# Reading a nanobody interface on 3-dehydroquinate dehydratase

The starting design is a 119-residue nanobody that sits against a bacterial 3-dehydroquinate dehydratase using all three CDR loops and part of its framework. All structures and binding outcomes here are computed, not measured.

Target sequence: MKVLIIHGPNMNLLGKHSQARLTLDKLNRSIRRFSREQSIQIKIFQTHDEAKVVTLLQRNRNKVDGVIISLGSWHPYAYTLLDTLKLINLPYRVVENKIIAKQYIEKTIFKLKNIIQNEDFEKAYIQGIKQVLNQ

Starting nanobody: QVQLVESGGGLVQPGGSLRLSCAASGSISSFAKIGWYRQAPGEQRESVASMVGKRLILYADSVKGRFTISRDNAKNTVALQMNSLKPEDTAVYYCHAILTRGGRKYPYWGQGTQVTVSS

Computed backbone of the complex, before any changes:
């Protein structure tokens, strides 16, 4: 089983401007440890470019079993991304830190049932992986 | 090519137990995913319990703590122990497996076994 993981806008700065200890490197290490322990394959990307995400989704649509994505500020406006996810018809979950993403989720164009919010970003990603593999 | 055969369905009273079994014609250790789905009348098929990769066991929230998935590699079977059964567990239960070969996924389904929970 293989999962595509996409970190959206500003995830490269995670932990760089707060007292929070979690950085993107630490988050990715936790995800990779989980995947190795469970014998799950993963691909991880980070980008600020919505068009690159659309291309990644299309190129991988027959190669992966699910998609985990953090949207951040894309929540109110990423119609092209939402349309692509509907067209490729893969299980997906949007994962967010509950505190950081609150204002964006209030204006989201995405269905709340497909969004996992947690104060612990690592738990949101792991829960997302489990949920997309359980579809 | 791969055959999956369910057994152990039946009628049981609320609070009772059933054990479902799925016999596979191929080695179950080679499957990328194997587990159980269910479908109630007029509803979509939903995942109940699955084994993914080496160690990952996943349950639907509605069955956690009541159902247990296990495998017996020597008998080449996957079992679902269902305890504390409720009327809402009434459904046809399907064995499902995914085999990965040559970078492609091949899904397989059993024919299903009926589980009815009624007083």
């Amino acid at each position: 089983m293989k999962v595509l993981i996409i970190h959206g806008p500003n995830m490269n700065l995670l932990g760089k401007h707060s007292q929070a200890r979690l950085t993107l490197d630490k988050l990715n290490r936790s995800i990779r440890r989980f995947s190795r322990e469970q014998s799950i394959q993963i691909k991880i990307f980070q980008t600020h470019d919505e068009a690159k995400v659309v291309t990644l989704l299309q190129r991988n649509r027959n190669k992966v079993d699910g998609v985990i994505i953090s949207l951040g500020s894309w929540h109110p406006y990423a119609y092209t991304l939402l349309d692509t996810l509907k067209l490729i018809n893969l299980p997906y979950r949007v994962v967010e830190n509950k505190i950081i993403a609150k204002q964006y989720i209030e204006k989201t164009i995405f269905k709340l049932k497909n969004i996992i919010q947690n104060e612990d970003f690592e738990k949101a990603y792991i829960q997302g992986i489990k949920q997309v593999l359980n579809q | 090519q791969v055959q999956l055969v369910e057994s152990g369905g039946g009628l049981v009273q609320p609070g009772g137990s059933l054990r479902l079994s799925c016999a596979a014609s191929g080695s179950i250790s080679s499957f990328a995913k194997i587990g159980w789905y269910r479908q109630a009348p007029g509803e979509q098929r939903e995942s109940v319990a699955s084994m993914v990769g080496k160690r990952l066991i996943l349950y639907a929230d509605s069955v956690k703590g009541r159902f247990t998935i296990s495998r017996d590699n020597a008998k080449n079977t996957v079992a679902l122990q269902m305890n504390s059964l409720k009327p809402e567990d009434t459904a046809v239960y399907y064995c499902h497996a995914i085999l990965t070969r040559g970078g492609r996924k091949y899904p397989y389904w059993g024919q299903g076994t009926q589980v009815t929970v009624s007083s």

Numbering is sequential along each chain, with no antibody scheme. The binder's CDR2 lies across target Gln38 and Ser39 and the helix bearing Lys130, Leu133 and Asn134. Framework residues Tyr37 and Ser47 meet target Gln135 and Asn134, respectively. All three loops touch target Met1, and CDR3 reaches target Asp65.

## CDR2 and the edge of CDR1

Round 1 tries Leu58Asp, replacing a CDR2 leucine that rests on target Lys130, Leu133 and Asn134. Under this variant, interaction is predicted to be strongly disfavoured, so the starting design remains the parent, the one we keep mutating. No reliable pose emerges, probably because a short, charged side chain suits this nonpolar packing poorly.

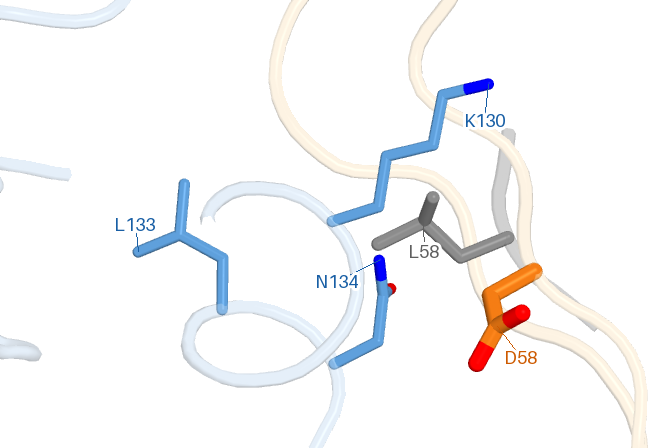
Leu58Asp, with the old side chain in gray, the new one in orange, and target Lys130, Leu133 and Asn134 in blue. Here and below, any dashes link polar atoms that lie close in one sampled model; the text follows the consensus of the predictions, so the two can differ.

Round 2 makes Phe31Leu in CDR1, where the phenylalanine has no lasting target contact. Our model suggests that recognition is essentially unaffected, and the parent stays. Leucine makes no lasting contact either, which likely explains it.

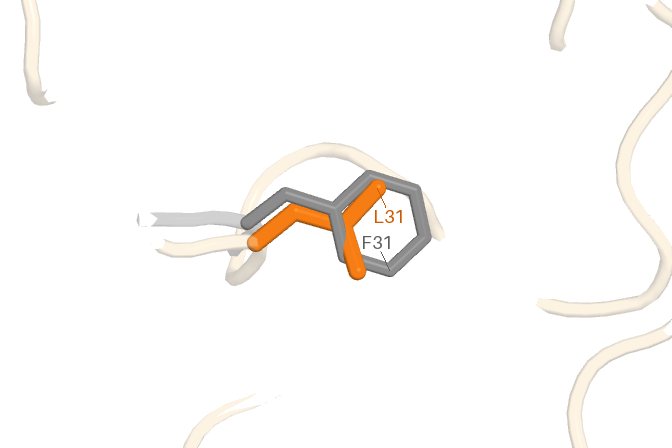
Phe31Leu, with no target residue near enough to draw.

Round 3 brings Ser50Asn to a CDR2 serine that only grazes target Asn134. One would expect this variant to bind more tightly than the parent, and it becomes the new parent. Asn50 hydrogen-bonds to target Asn134, so the longer amide apparently spans a gap that serine cannot.

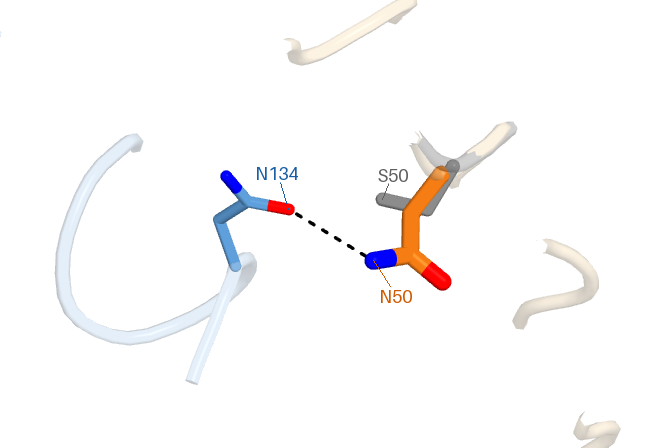
Ser50Asn beside target Asn134.

Round 4 tests Leu58His at the leucine lying against target Lys130, Leu133 and Asn134. The predicted hold loosens sharply, and the mutation is dropped. The binder cannot be placed with confidence, suggesting that a polar ring is no substitute for leucine despite its bulk.

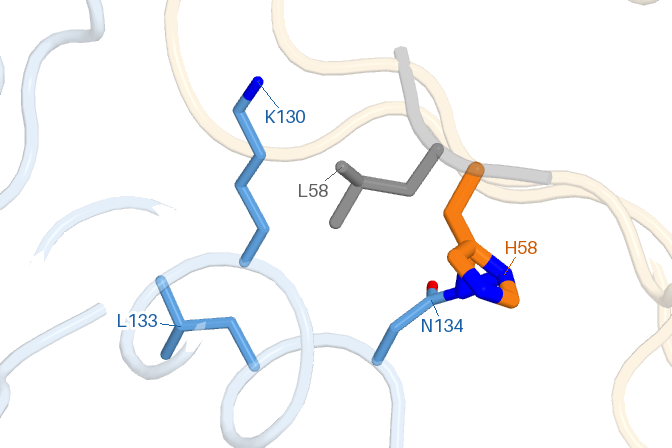
Leu58His with target Lys130, Leu133 and Asn134.

## CDR2 around target Gln38

Round 5 is Arg55Lys, at an arginine that hydrogen-bonds to the backbone of target Glu37. Interaction is predicted to be about the same, so the parent stands. Lysine merely brushes target Glu37 and Gln38, implying that the lost bond contributes little.

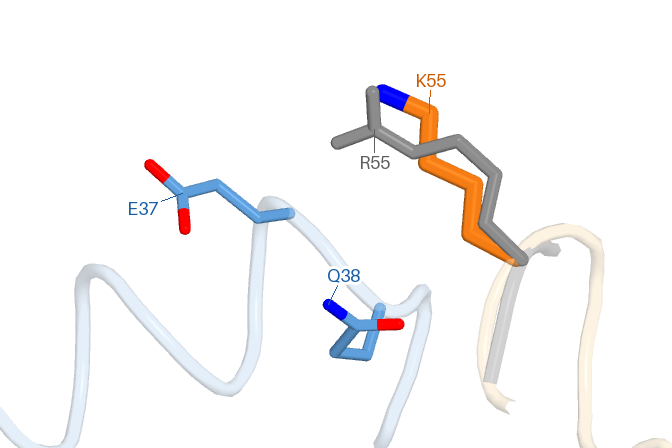
Arg55Lys near target Glu37 and Gln38.

Round 6 tries Lys54Thr, where the lysine leans on target Ser39 and shares a backbone hydrogen bond with target Gln38. Our model suggests no real effect on recognition, and Lys54 stays. Threonine keeps the backbone bond and hydrogen-bonds to target Ser39, apparently an even trade for the packing.

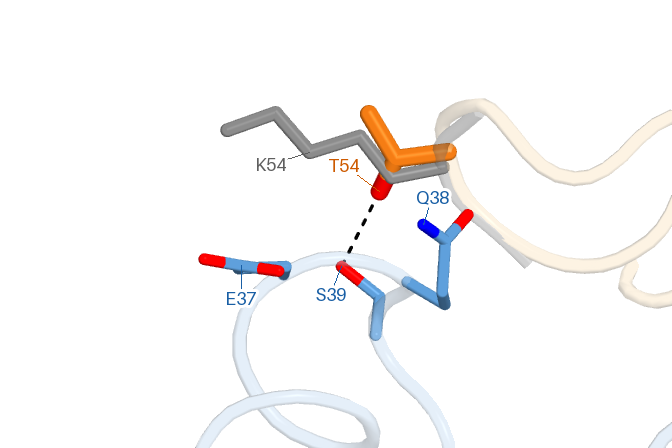
Lys54Thr with target Glu37, Gln38 and Ser39.

Round 7 makes Leu56Glu. This leucine nestles against target Gln38 and Lys130, and its backbone hydrogen-bonds to that glutamine. One would expect the variant to bind far more weakly than the parent, which is kept. There is no dependable pose, plausibly because burying a carboxylate here strips away its water without compensation.

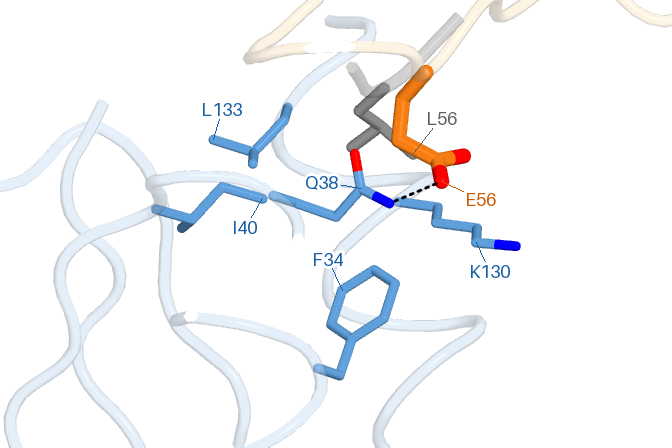
Leu56Glu among target Phe34, Gln38, Ile40, Lys130 and Leu133.

## CDR3 and CDR2

Round 8 combines Arg55Asn with Ile98Lys. The arginine bonds to the backbone of target Glu37, while the CDR3 isoleucine sits on target Met1. With both mutations, the modelled hold tightens, and the pair is carried forward. Asn55 only skims target Glu37 and Gln38, whereas Lys98 forms a salt bridge with target Asp65. That bridge is a plausible contributor, but neither mutation is tested alone.

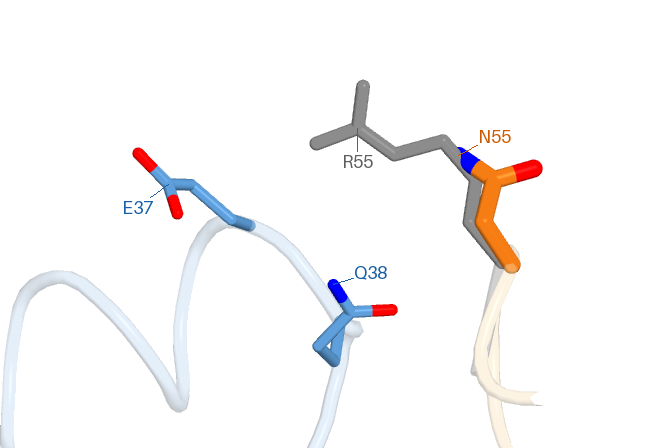
Arg55Asn near target Glu37 and Gln38.

Round 9 pairs Asn50Thr with Leu58Arg, changing the hydrogen-bond partner of target Asn134 and the leucine on target Lys130, Leu133 and Asn134. Interaction is predicted to be heavily disfavoured, and both are discarded. No convincing pose remains. Lost bonding, lost packing or a positive charge near target Lys130 could each contribute.

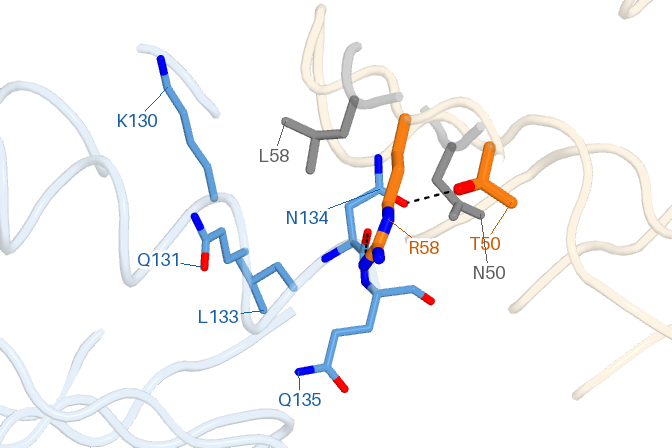
Leu58Arg and Asn50Thr with target Lys130, Gln131, Leu133, Asn134 and Gln135.

Round 10 tests Lys105Ile at a CDR3 lysine that touches target Asp65 and forms a salt bridge with it. Our model suggests that recognition hardly changes, so the parent stays. Isoleucine lies against target Lys63, Val64 and Asp65, and the backbone of binder Asn55 gains a hydrogen bond to target Gln38. These contacts may offset the lost bridge.

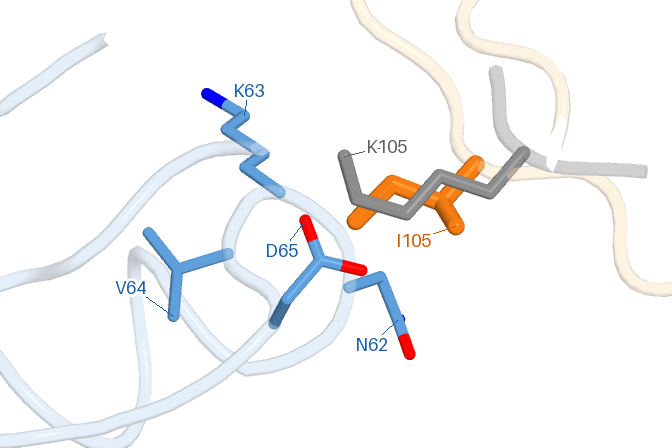
Lys105Ile with target Asn62, Lys63, Val64 and Asp65.

Round 11 makes Leu58Gly at the leucine covering target Lys130, Leu133 and Asn134. One would expect weaker binding than the parent's, and leucine is retained. Glycine scarcely reaches target Asn134. The penalty is smaller than with aspartate or histidine, so an empty space may cost less than a mismatched polar group.

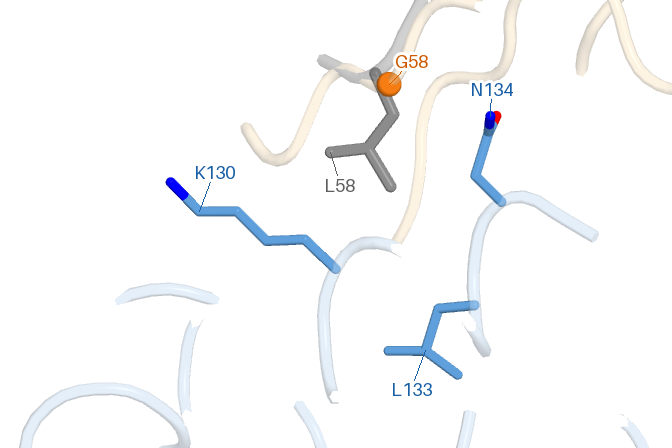
Leu58Gly with target Lys130, Leu133 and Asn134.

Round 12 tries Gly53Ser, at a CDR2 glycine in marginal contact with target Gln38 and Ser39. The computed hold tightens, making this the parent. Serine hydrogen-bonds to the backbone of target Gln38 and rests on target Ser39.

Its neighbours adjust too. Binder Asn55 gains packing on target Gln38 and a hydrogen bond to target Ser39. Binder Leu56 reaches target Ile40 but loses its backbone bond to target Gln38, while binder Ala32 and Val52 come off target Met1. The benefit may therefore reflect a resettled loop as well as the new hydroxyl.

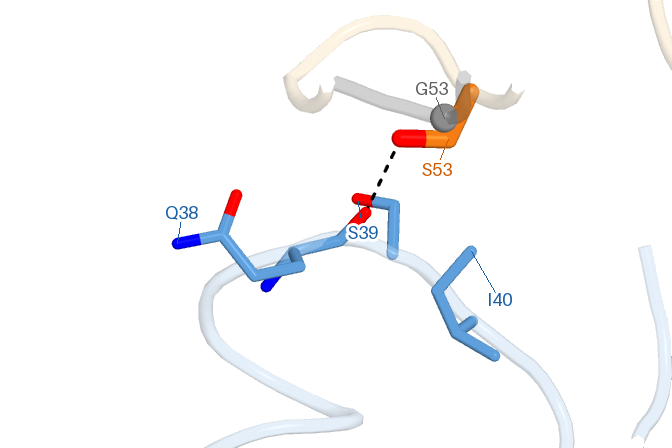
Gly53Ser beside target Gln38, Ser39 and Ile40.

## The loops facing target Met1 and Asp65

Round 13 is Lys105Arg. The lysine now shares a backbone hydrogen bond with target Asn62, contacts target Lys63 and Asp65, and forms a salt bridge with the latter. Interaction is predicted to be largely unaffected, and the parent stands. Arginine keeps everything except the packing on target Lys63, so the two cations seem interchangeable.

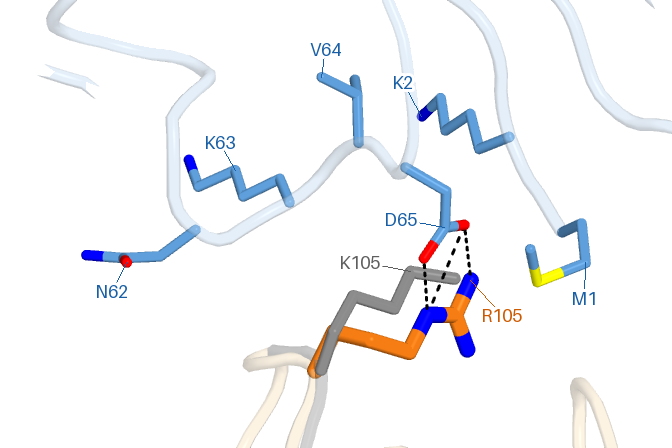
Lys105Arg with target Met1, Lys2 and Asn62 through Asp65.

Round 14 combines Lys33Tyr and Gly103Gln. The CDR1 lysine lies on target Met1 and hydrogen-bonds to the backbone of target Leu133, while the CDR3 glycine grazes target Asn62 and Lys63. Our model suggests that the pair greatly hinders recognition, so neither is kept.

Tyr33 preserves both contacts, and Gln103 touches and hydrogen-bonds to target Lys63. Binder Leu58 gains packing on target Leu133, and hydrogen bonding to target Asn134 is gained at binder Tyr59 but lost at binder Ser47. These contacts do not explain so large a drop, and either mutation could be responsible.

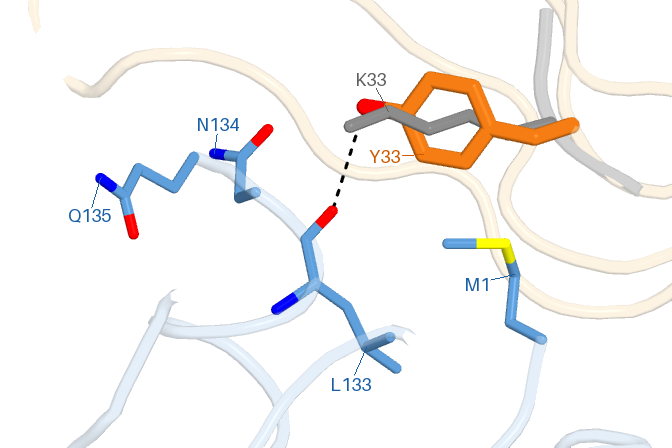
Lys33Tyr with target Met1, Leu133, Asn134 and Gln135.

Round 15 joins Arg104Lys with Lys105Arg. Binder Arg104 just brushes target Asn62, while Lys105 engages target Asn62, Lys63 and Asp65. One would expect about equally tight binding, and the parent stays. Lys104 remains peripheral and Arg105 behaves as in round 13, consistent with two conservative swaps.

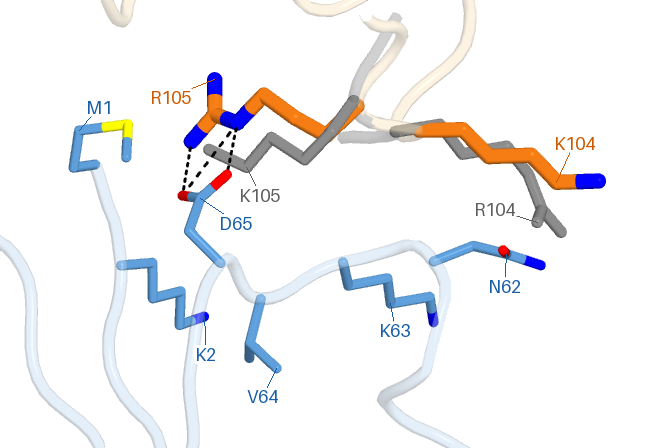
Lys105Arg and Arg104Lys with target Met1, Lys2 and Asn62 through Asp65.

## Contacts at target Gln38 and Asp65

Round 16 pairs Asn55Val with Lys98Arg. The asparagine rests on target Gln38 and hydrogen-bonds to target Ser39 and the backbone of target Glu37. The lysine touches target Met1 and bridges to target Asp65. The predicted hold is practically unchanged, so the parent remains. Val55 keeps only the packing, Arg98 keeps both contacts, and binder Ala32 and Lys105 pick up target Met1 and Val64, respectively. The lost bonds may be minor, or offset by these gains.

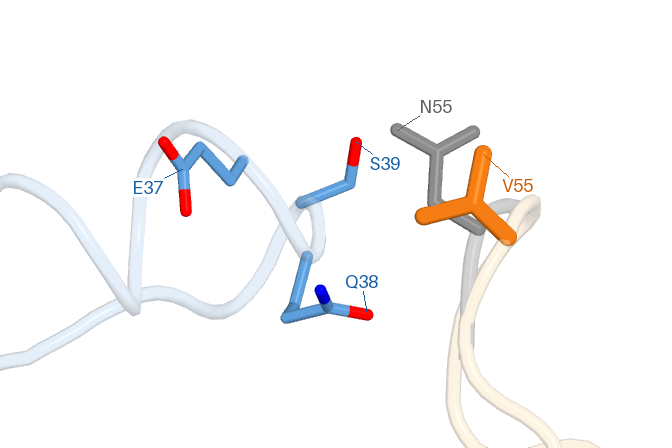
Asn55Val beside target Glu37, Gln38 and Ser39.

Round 17 makes Leu56Asn, at a leucine now seated on target Gln38 and Ile40. Interaction is predicted to be strongly disfavoured, and the parent is kept. No trustworthy pose is found. Since a neutral amide fares like glutamate, the likely problem is lost hydrophobic packing rather than charge alone.

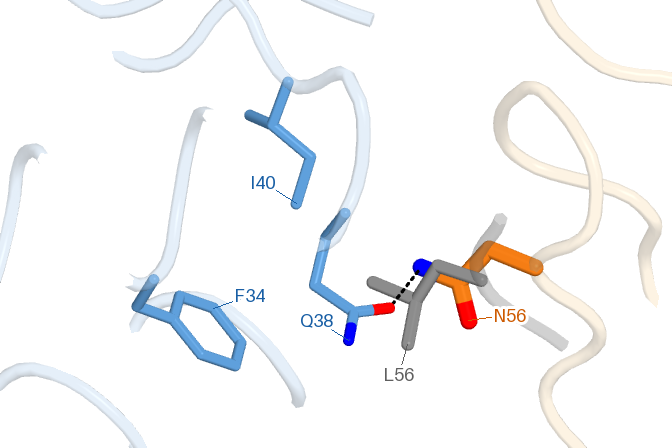
Leu56Asn with target Phe34, Gln38 and Ile40.

## The whole interface

The best design comes from round 12 and carries Ser50Asn, Gly53Ser, Arg55Asn and Ile98Lys. It is predicted to bind far better than the starting design, with a confidently modelled interface.

Final nanobody: QVQLVESGGGLVQPGGSLRLSCAASGSISSFAKIGWYRQAPGEQRESVANMVSKNLILYADSVKGRFTISRDNAKNTVALQMNSLKPEDTAVYYCHAKLTRGGRKYPYWGQGTQVTVSS

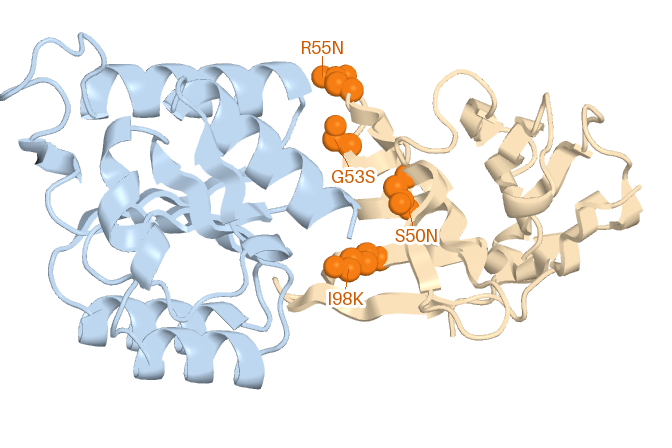
The final complex, with the target in pale blue, the binder in pale orange and side chains that differ from the start as orange spheres.

The predictions favour leucine at binder positions 56 and 58, the first against target Gln38 and Ile40, the second against target Lys130 and Asn134. Around them, they favour compact hydrogen-bonding residues: Asn50 for target Asn134, and Ser53 for the backbone of target Gln38.

In CDR3, lysine or arginine at positions 98 and 105 can pair with target Asp65, although isoleucine does about as well at 105. Binder positions 31, 54, 55 and 104 appear tolerant of the substitutions tried. The predictions argue against polar or charged residues at 56 and 58, glycine at 58, and the combination of Lys33Tyr with Gly103Gln.